# Designing an antibody Fv against the chaperone NapD

A lone tryptophan marks the helical face of NapD, a chaperone from Chromatiales and the target here. The site spans that face, a neighbouring strand and nearby loops. Every structure shown, like every gain, loss or tie in binding, is a computational estimate rather than a measurement.

Target sequence: MDASTRAAVLKGPGAGQLHVASVIVHCRPEKLQSLKAWLIEQEGVEIPVSSPEGKLVVVSESDSERAIADLMQMIGDRPGVLNTAMVYHEIIDNEDDSP

Starting design: VH: EVKLEESGGGLVQPGGSMKLSCAASGFTLSHIDIDWVRQSPEKGLEWVAEIGTLGSGLAIHYAESVKGRFTVSRDDSKSSVYLQMNSLRAEDTGIYYCSGEALVYWGQGTLVTVSA VL: QVVLTQSPGIMSASPGEKVTITCSASSSVDDMYWFQQKPGTSPKLWIYSIDTLKSGVPARFRGSGSGTSYSLTISRMEAEDAATYYCQQYYLGTTTFGGGTKLEIK

Structure prediction before any mutation:
């Protein structure tokens, strides 16, 4: 399901925006499994890349930029997280998202 | 809904070979690390192997008890992970689970019996 | 290799009793996980990050520990808590489980 279709399903008619963000996360390797277990309990979160050395790419879908910022803060507060950096942010509008 | 389903178990003689499959549905397997974990009455849960994603460099790790005899592989186009088991021994008998994403998702398991 | 040794191997508890299951690591670890398994079912992640309960786990469960010594505690035993519990640790793609503790209801 592409982002535009997902936005329409999630927001309904006349709804606002779908925010998609990619965040690079680096954590201590021994905390990797716990971080992943916590991340997949968070709504709208996927982990398309992770390595045993503690490097992850986290993808978040949400209805606001604030929710993305809150997620990044929560990730940064998790045990063993050394840094986070947002590297991609796309805003997808319902029906008005034309090139 | 995320689902993992193991298959390919059965009865095999010592020294024989068997290939297990783990089919994934309801999520993008190419984003998921997969572990094989086995269980027997004598040893309980015993981790067997892990295979990482393409994006993580396909890191593969094995338990010492199976190194050189077992090979894990993945085919993301078929949403499947495999465990090739060679030179099987009686102590390899057990229920084999595939488990995903930090051991959060589990299949129902497939029984492997190694007996003469 | 880290070896995890659980104690006791089997125990019984009456409803309402406090239960403590221990997991000793052969060398210091920085994290610990617990799984619950009932007969005929797959293991379920129960506690992760030493003390964080998986969603849906009753609040009577608690995880604790550091270094080489970790515990799972049930403040008041319930009949539904009868199960086998496994501790587990992870480091650099390698996973080990404890031998399990079978908890029975009296």
């Amino acid at each position: 399901m592409d982002a535009s279709t997902r936005a329409a399903v999630l927001k309904g008619p006349g709804a606002g925006q779908l925010h998609v963000a990619s965040v690079i996360v680096h954590c201590r390797p021994e905390k990797l499994q716990s971080l992943k277990a916590w991340l997949i309990e968070q709504e709208g979160v996927e982990i398309p890349v992770s390595s045993p050395e503690g490097k992850l790419v986290v993808v978040s879908e949400s209805d606001s930029e604030r929710a993305i910022a809150d997620l990044m803060q929560m990730i940064g507060d998790r045990p063993g997280v050394l840094n986070t950096a947002m590297v991609y942010h796309e805003i997808i509008d319902n029906e008005d998202d034309s090139p | 809904e995320v689902k993992l389903e193991e298959s390919g178990g059965g009865l095999v003689q010592p020294g024989g070979s068997m290939k297990l499959s783990c089919a994934a549905s309801g999520f993008t397997l190419s984003h998921i690390d997969i572990d094989w974990v086995r269980q027997s009455p004598e040893k309980g849960l015993e981790w067997v192997a892990e295979i990482g994603t393409l994006g993580s460099g396909l890191a593969i790790h094995y338990a010492e008890s199976v190194k050189g005899r077992f090979t894990v592989s993945r085919d993301d186009s078929k949403s499947s992970v495999y465990l090739q088991m060679n030179s099987l021994r009686a102590e390899d008998t057990g229920i084999y689970y595939c488990s995903g994403e930090a051991l959060v998702y589990w299949g129902q398991g497939t029984l492997v019996t190694v007996s003469a | 290799q880290v070896v995890l040794t659980q104690s006791p191997g089997i125990m019984s508890a009456s409803p309402g009793e406090k239960v403590t299951i221990t997991c000793s690591a052969s060398s210091s670890v920085d994290d610990m996980y617990w799984f619950q398994q009932k007969p005929g079912t797959s293991p379920k992640l129960w506690i992760y990050s030493i003390d964080t309960l998986k969603s849906g786990v009753p609040a009577r469960f608690r995880g604790s520990g550091s270094g080489t010594s970790y515990s799972l505690t049930i403040s008041r035993m319930e009949a539904e808590d009868a199960a086998t519990y496994y501790c587990q640790q992870y480091y650099l793609g390698t996973t080990t489980f404890g031998g399990g503790t079978k908890l029975e209801i009296k």

The prefixes H: and L: mark the binder's heavy and light chains, and residues without a prefix belong to the target. Numbering is sequential along each chain. Each mutant is built on and compared with the template, the best design so far.

At the outset, the light chain and CDR-H3 cover the helical stretch from Pro29 to Glu41, including Trp38, while CDR-H1 and CDR-H2 reach Pro48 through Pro52.

## 1. H:Ser56

How should H:serine 56 to glutamate rank against the template in predicted binding? Below it. In CDR-H2, the serine hydrogen-bonds to the backbone of Ser50 and rests against Ser51. Glutamate keeps that bond and adds one to the Ser50 side chain, but leaves Ser51. Placing a charge here without a salt bridge may cost more than the extra bond repays.

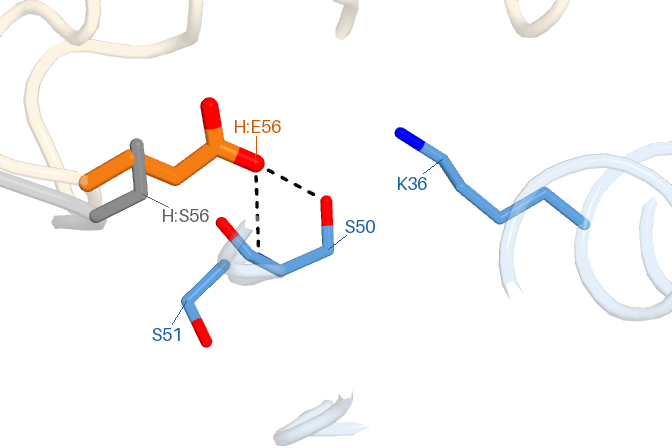
H:serine 56 to glutamate near Lys36, Ser50 and Ser51, with the old side chain gray, the new one orange and target residues blue. Dashes in these pictures mark polar contacts in a single prediction; the text counts only contacts that most of the models share.

## 2. H:Glu101 and L:Ile50

If H:glutamate 101 to aspartate and L:isoleucine 50 to proline were the only differences, would predicted binding stay the same? No, it would fall sharply. In the template, H:Glu101 of CDR-H3 lies against Ile40, while L:Ile50 has no stable contact. The mutant cannot be placed on the target with confidence. Aspartate may be too short, or proline may distort CDR-L2.

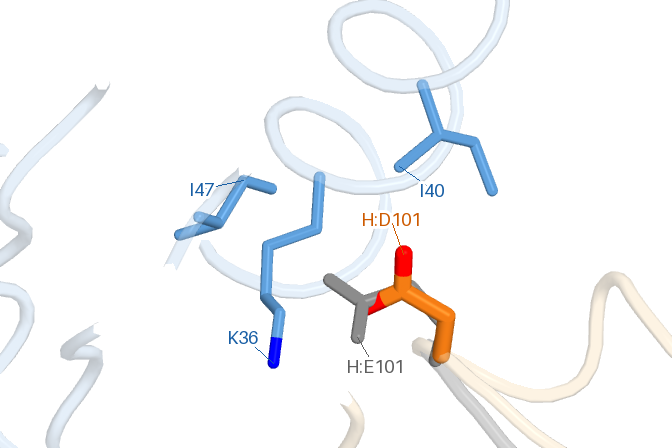
H:glutamate 101 to aspartate, with Lys36, Ile40 and Ile47.

## 3. H:Ser30 and L:Asp31

Would one expect weaker binding from H:serine 30 to glutamate with L:aspartate 31 to serine? Yes, much weaker binding is predicted. H:Ser30 only grazes Pro48, and glutamate finds no lasting partner. In CDR-L1, serine gives up the aspartate's hydrogen bond to Ser34, and the backbone bond from L:Ser49 to Ser34 also disappears. A looser hold on Ser34 is a plausible cause, though neither change is tested alone.

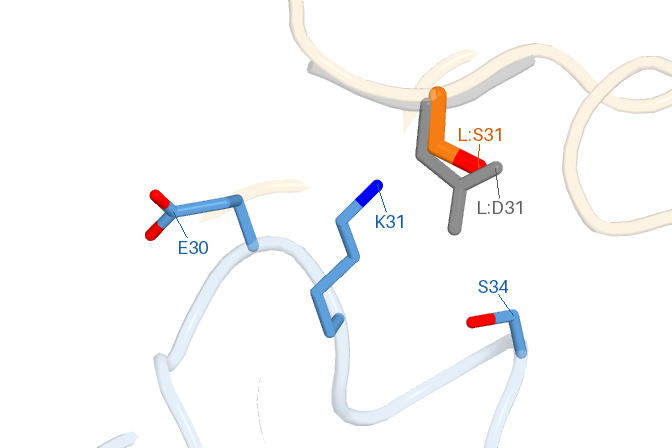
L:aspartate 31 to serine, with Glu30, Lys31 and Ser34.

## 4. H:Leu29 and H:Gly55

Does H:leucine 29 to phenylalanine with H:glycine 55 to leucine help, hurt or do neither? The pair is predicted to help. Neither residue at H:29 makes steady contact with the target. At H:55, leucine settles against Val49, which glycine hardly reaches. Covering this nonpolar strand residue is the likelier benefit, but phenylalanine could contribute by shaping CDR-H1. This mutant becomes the template.

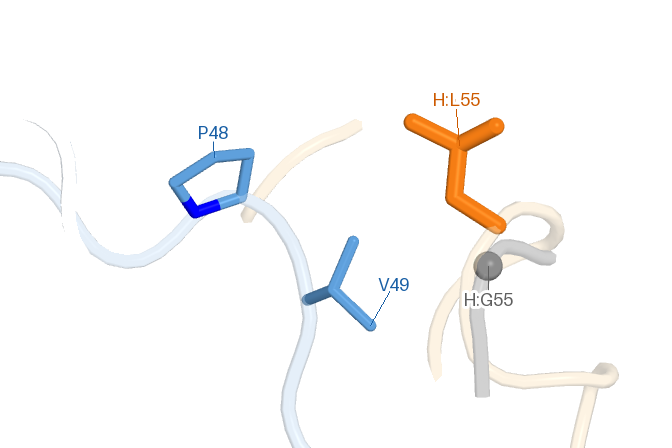
H:glycine 55 to leucine, with Pro48 and Val49.

## 5. H:Leu55 and L:Ile50

Where should H:leucine 55 to glycine with L:isoleucine 50 to threonine rank? Below the template in predicted binding. Glycine largely uncovers Val49, and threonine loses the isoleucine's faint touch on Lys31. L:Asp31 gains a salt bridge to Lys31, but L:Tyr33 and L:Ser49 lose hydrogen bonds to Ser34. The result fits a useful role for H:Leu55 without isolating it.

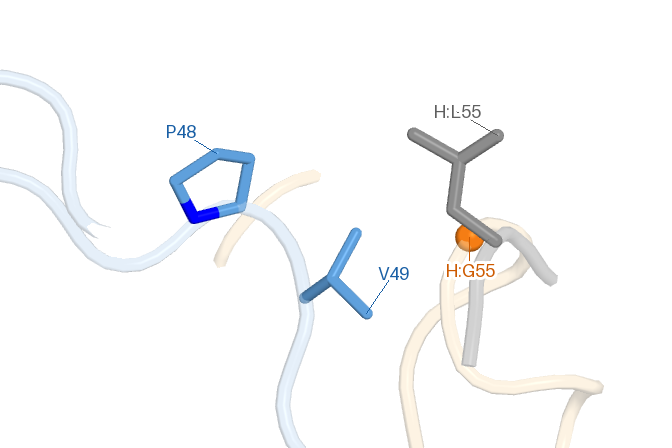
H:leucine 55 to glycine, with Pro48 and Val49.

## 6. L:Ser49 and L:Tyr90

With L:serine 49 to aspartate and L:tyrosine 90 to phenylalanine, would predicted binding stay the same? Yes, roughly. Aspartate keeps the backbone bond to Ser34 and adds salt bridges to Lys31 and Arg78. Phenylalanine covers Leu32 and Gln33 as tyrosine does, suggesting that the hydroxyl is dispensable. Further salt bridges form from CDR-L1, while H:Tyr105 leaves Ile40. Exposed charge pairs may earn little once displaced water is paid for. The template stays.

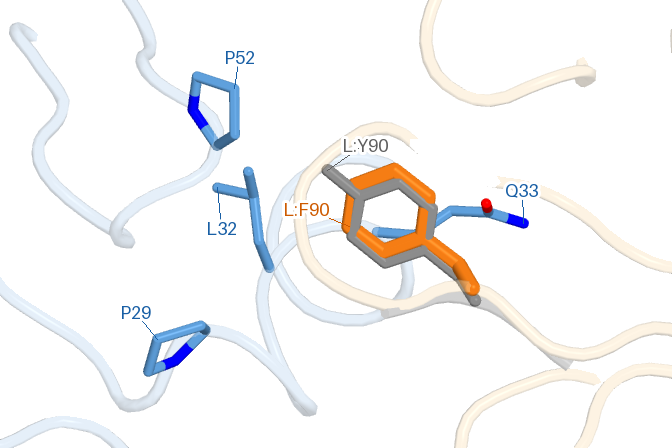
L:tyrosine 90 to phenylalanine, with Pro29, Leu32, Gln33 and Pro52.

## 7. H:Ser56 and L:Tyr90

Should H:serine 56 to tyrosine with L:tyrosine 90 to threonine be expected to bind less well? Yes, the predicted loss is large. H:Tyr56 spreads across Val49, Ser50 and Ser51 but lacks the bond to the Ser50 backbone. L:Thr90 hydrogen-bonds to Gln33 but no longer covers Leu32. Bonds from H:His31 to Glu46 and from L:Tyr33 to Ser34 go too. Either change could be responsible.

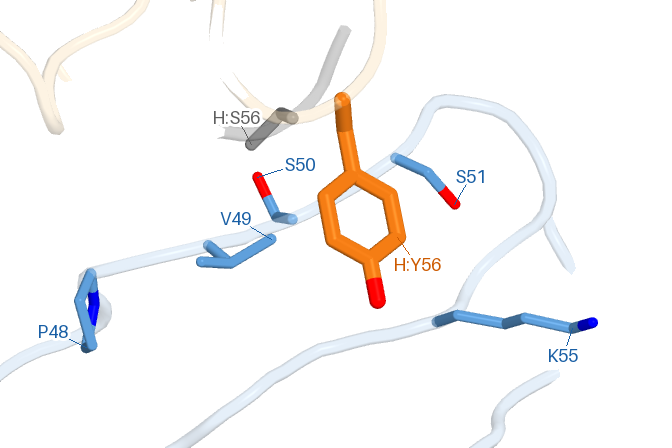
H:serine 56 to tyrosine, with Pro48, Val49, Ser50 and Ser51.

## 8. H:Leu55 and H:Ala102

Is H:leucine 55 to valine with H:alanine 102 to serine helpful, harmful or neutral? Harmful, by prediction. Valine still meets Val49, though it offers less nonpolar surface. In CDR-H3, serine keeps the alanine's contact with Gln33 but loses Lys36. A shorter reach at H:55 or a poorly satisfied hydroxyl at H:102 could explain the decline.

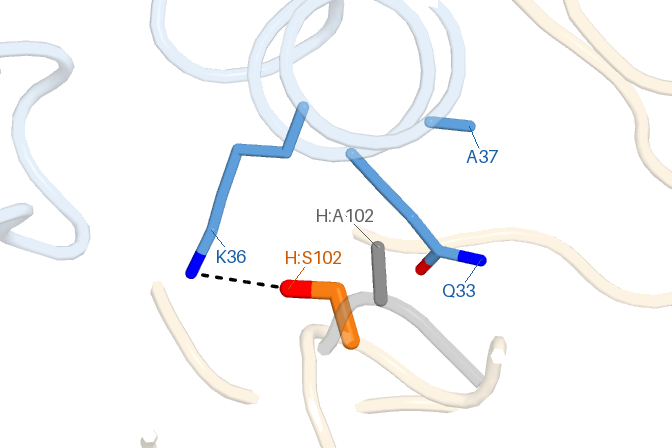
H:alanine 102 to serine, with Gln33, Lys36 and Ala37.

## 9. H:Gly52

How should H:glycine 52 to leucine rank against the template? Above it in predicted binding. Glycine has no stable contact, and leucine just brushes Ser50 and Pro52. Across the interface, L:Asp30 gains a salt bridge to Arg28 and L:Tyr91 meets Pro29. The direct contact is modest, so leucine may work by filling space and steadying CDR-H2. This mutant becomes the template.

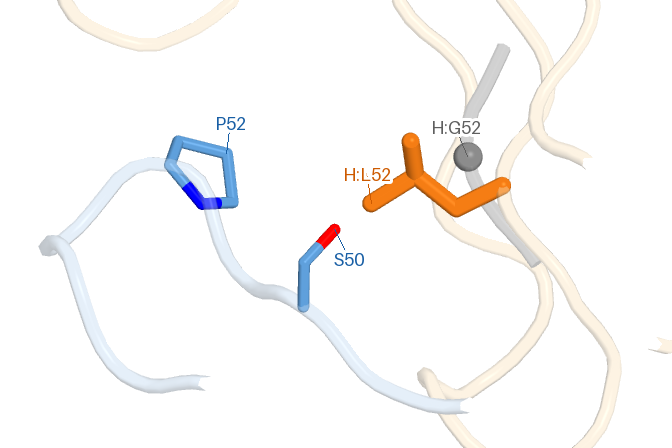
H:glycine 52 to leucine, with Ser50 and Pro52.

## 10. H:His31

If H:histidine 31 to asparagine were the only difference, would predicted binding hold? Yes, it would be about the same. Both side chains hydrogen-bond to Glu46 and lie against Pro48. An amide can donate a hydrogen bond much as the histidine ring does, which probably explains the tie. The template keeps histidine.

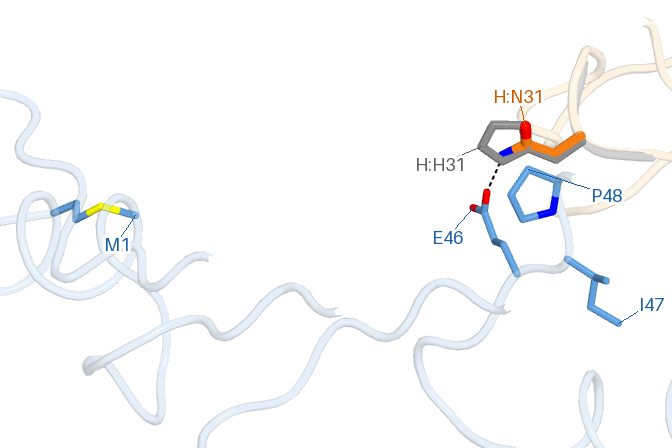
H:histidine 31 to asparagine, with Glu46, Ile47 and Pro48.

## 11. L:Thr52 and L:Thr95

Would one anticipate weaker binding from L:threonine 52 to glutamate with L:threonine 95 to serine? No, stronger binding is predicted. In CDR-L2, threonine scarcely reaches Arg78, whereas the longer, negative glutamate forms a salt bridge with it. Both residues at L:95 only skim Gln33. L:Tyr33 trades its bonds to Ser34 for one to the Gln33 backbone, and H:Ala102 leaves Lys36. The salt bridge is the likeliest benefit, though it is not isolated. Both changes enter the template.

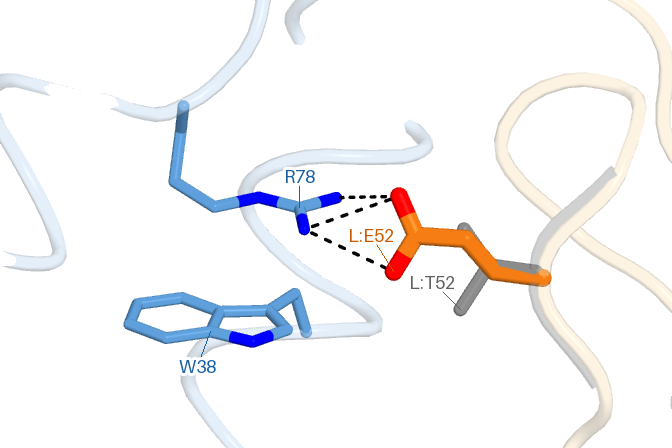
L:threonine 52 to glutamate, with Trp38 and Arg78.

## 12. H:Ala102 and L:Tyr90

Does H:alanine 102 to valine with L:tyrosine 90 to glycine help, hurt or do neither? It is predicted to hurt badly. Valine keeps Gln33 and adds Lys36, but glycine abandons Leu32 and nearly loses Gln33. L:Tyr33 swings its bonding back to Ser34, while H:Thr53 loses its bond to the Pro48 backbone and L:Asp30 its bridge to Arg28. Removing the ring probably leaves a gap, although valine may also crowd the helix.

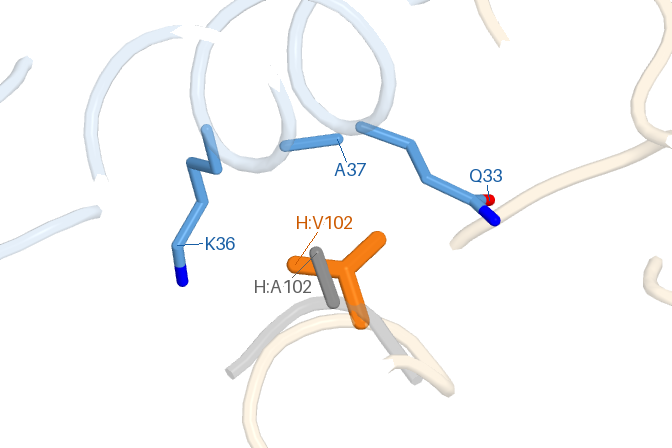
H:alanine 102 to valine, with Gln33, Lys36 and Ala37.

## 13. L:Tyr33 and L:Ser55

Where should L:tyrosine 33 to tryptophan with L:serine 55 to glycine rank? About level with the template in predicted binding. Tryptophan covers Gln33, Ser34 and Ala37 as tyrosine does, but bonds to Ser34 instead of the Gln33 backbone. H:Ala102 loses touch with Gln33. Serine and glycine at L:55 are both marginal to Glu41. Either ring seems to suit this helical patch, and the template stays.

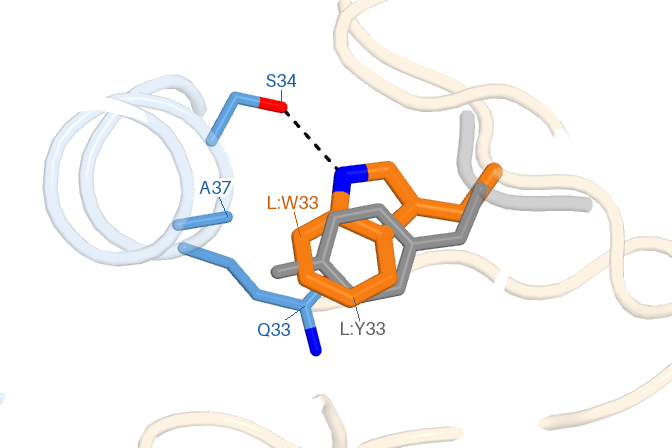
L:tyrosine 33 to tryptophan, with Gln33, Ser34 and Ala37.

## 14. L:Asp30 and L:Leu92

With L:aspartate 30 to alanine and L:leucine 92 to lysine, would predicted binding be unchanged? Yes, essentially. Alanine gives up the salt bridge to Arg28 but also removes a negative charge close to Glu30, and these effects may cancel. The backbone bond to Lys31 survives. Lysine keeps the leucine's contact with Pro29 and swaps Glu53 for Pro52, while L:Tyr91 leaves Pro29. Neither change is kept.

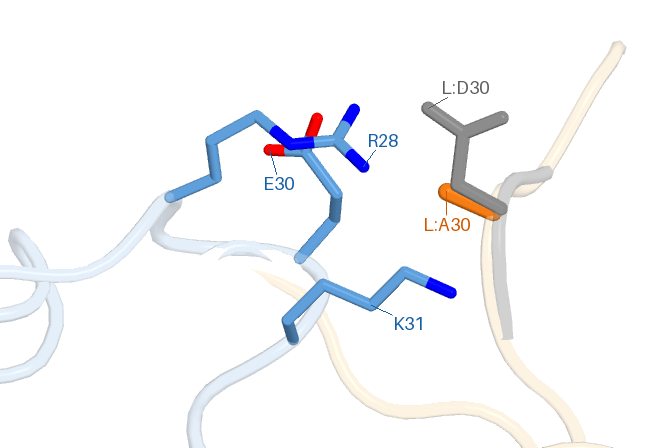
L:aspartate 30 to alanine, with Arg28, Glu30 and Lys31.

## 15. H:His31 and H:Leu52

Is weaker binding expected from H:histidine 31 to asparagine with H:leucine 52 to phenylalanine? Yes, that is the prediction. Asparagine again preserves the contacts with Glu46 and Pro48. Leucine now sits against Pro52, and phenylalanine extends this to Ser50 and Ser51. H:Ala59 and H:His61 also meet Pro52, while L:Leu92 leaves Glu53. Since asparagine alone is neutral, phenylalanine is the likely cause, perhaps because its rigid ring fits poorly despite touching more.

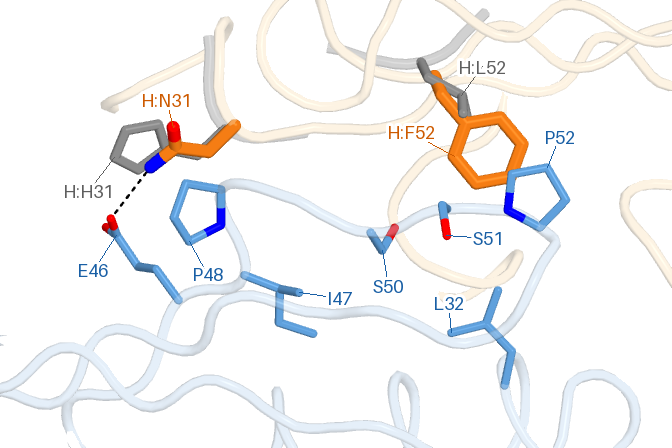
H:histidine 31 to asparagine and H:leucine 52 to phenylalanine, with Glu46, Pro48, Ser50, Ser51 and Pro52.

## 16. H:His31 and L:Ser55

Is H:histidine 31 to asparagine with L:serine 55 to asparagine helpful, harmful or neutral? Neutral, by prediction. H:Asn31 holds Glu46 and Pro48 as histidine does, and L:Asn55, like serine, only grazes Glu41. A hydrogen bond from L:Tyr48 to Glu41 appears but brings no evident gain. The template stays.

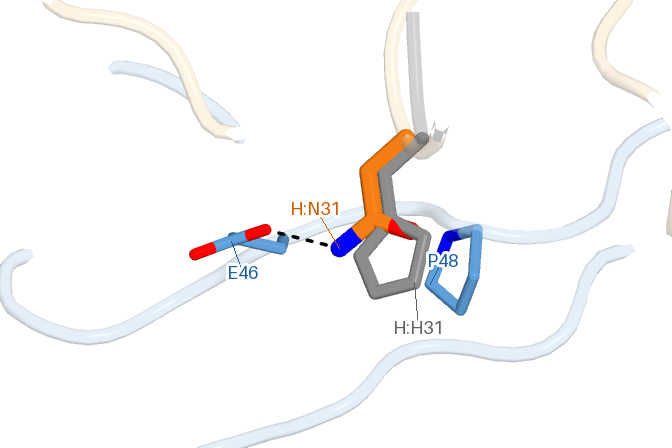
H:histidine 31 to asparagine, with Glu46 and Pro48.

## 17. L:Ser55

How should L:serine 55 to asparagine rank on its own? Level with the template in predicted binding. Asparagine lies more firmly against Glu41 than serine does, but forms no hydrogen bond with it. This position at the rim seems to contribute little, so serine stays.

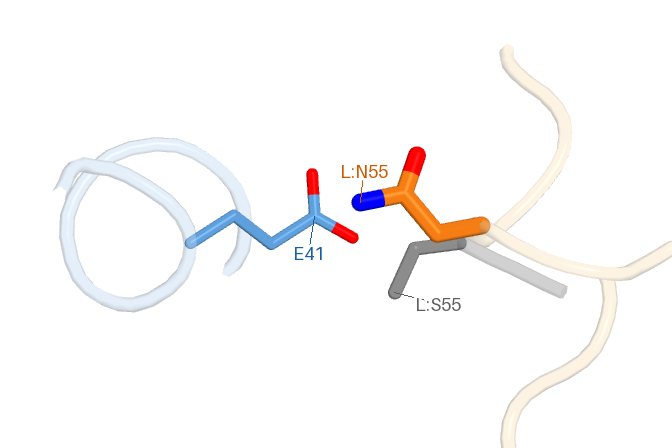
L:serine 55 to asparagine, with Glu41.

## 18. H:Thr53

If H:threonine 53 to serine were the only difference, would predicted binding remain the same? Yes, about the same. Both residues hydrogen-bond to the backbone of Pro48. They share a hydroxyl, and the threonine's extra methyl group appears unimportant. The template keeps threonine.

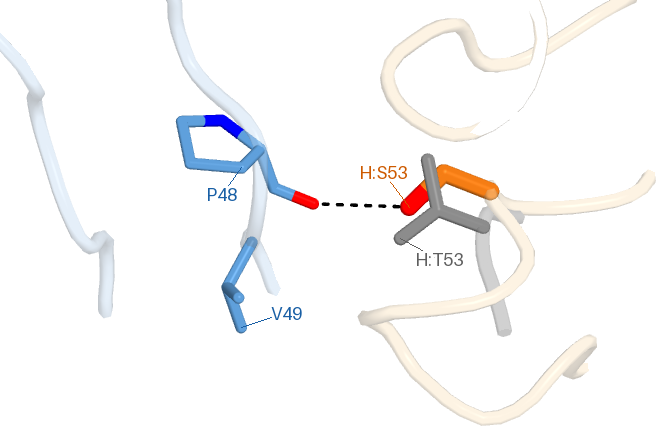
H:threonine 53 to serine, with Pro48 and Val49.

## The resulting design

The best design is mutant 11, which carries H:Phe29, H:Leu52, H:Leu55, L:Glu52 and L:Ser95. It is predicted to bind far better than the starting design, and its interface is modelled with confidence.

Final design: VH: EVKLEESGGGLVQPGGSMKLSCAASGFTFSHIDIDWVRQSPEKGLEWVAEILTLLSGLAIHYAESVKGRFTVSRDDSKSSVYLQMNSLRAEDTGIYYCSGEALVYWGQGTLVTVSA VL: QVVLTQSPGIMSASPGEKVTITCSASSSVDDMYWFQQKPGTSPKLWIYSIDELKSGVPARFRGSGSGTSYSLTISRMEAEDAATYYCQQYYLGTSTFGGGTKLEIK

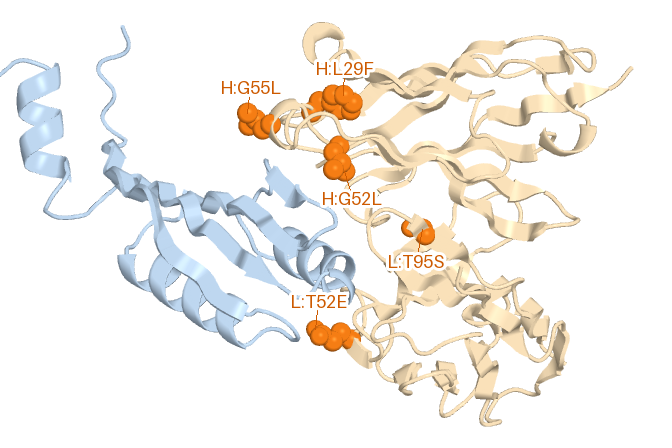
The whole final complex, with the target pale blue, the binder pale orange and side chains that differ from the start as orange spheres.

## What NapD wants from a binder

Along the strand and its flanking loops, the predictions favor medium-sized nonpolar side chains beside small polar ones. H:Leu55 covers Val49, and H:Leu52, the one gain tested alone, rests against Pro52. Serine suits H:56 at the Ser50 backbone, serine or threonine suits H:53 at Pro48, and histidine or asparagine suits H:31 at Glu46.

On the helical face, they favor aromatic rings: tyrosine or phenylalanine at L:90 over Leu32 and Gln33, and tyrosine or tryptophan at L:33. The best design also keeps L:Asp31 bonded to Ser34, H:Glu101 against Ile40 and a small H:Ala102 beside Gln33, although changes to these are tested only in pairs.

Among charges, they favor glutamate at L:52 facing Arg78. H:Asp33 pairs with Lys36 and L:Lys54 with Glu41, but neither is varied. L:30, L:55 and L:92 appear tolerant.

The predictions argue against larger residues at H:56 and phenylalanine at H:52 and, less directly, against shrinking H:55 or L:90 and replacing L:Ile50. Extra contacts alone are a poor guide, since several mutants add salt bridges or touch more of the target with no predicted gain.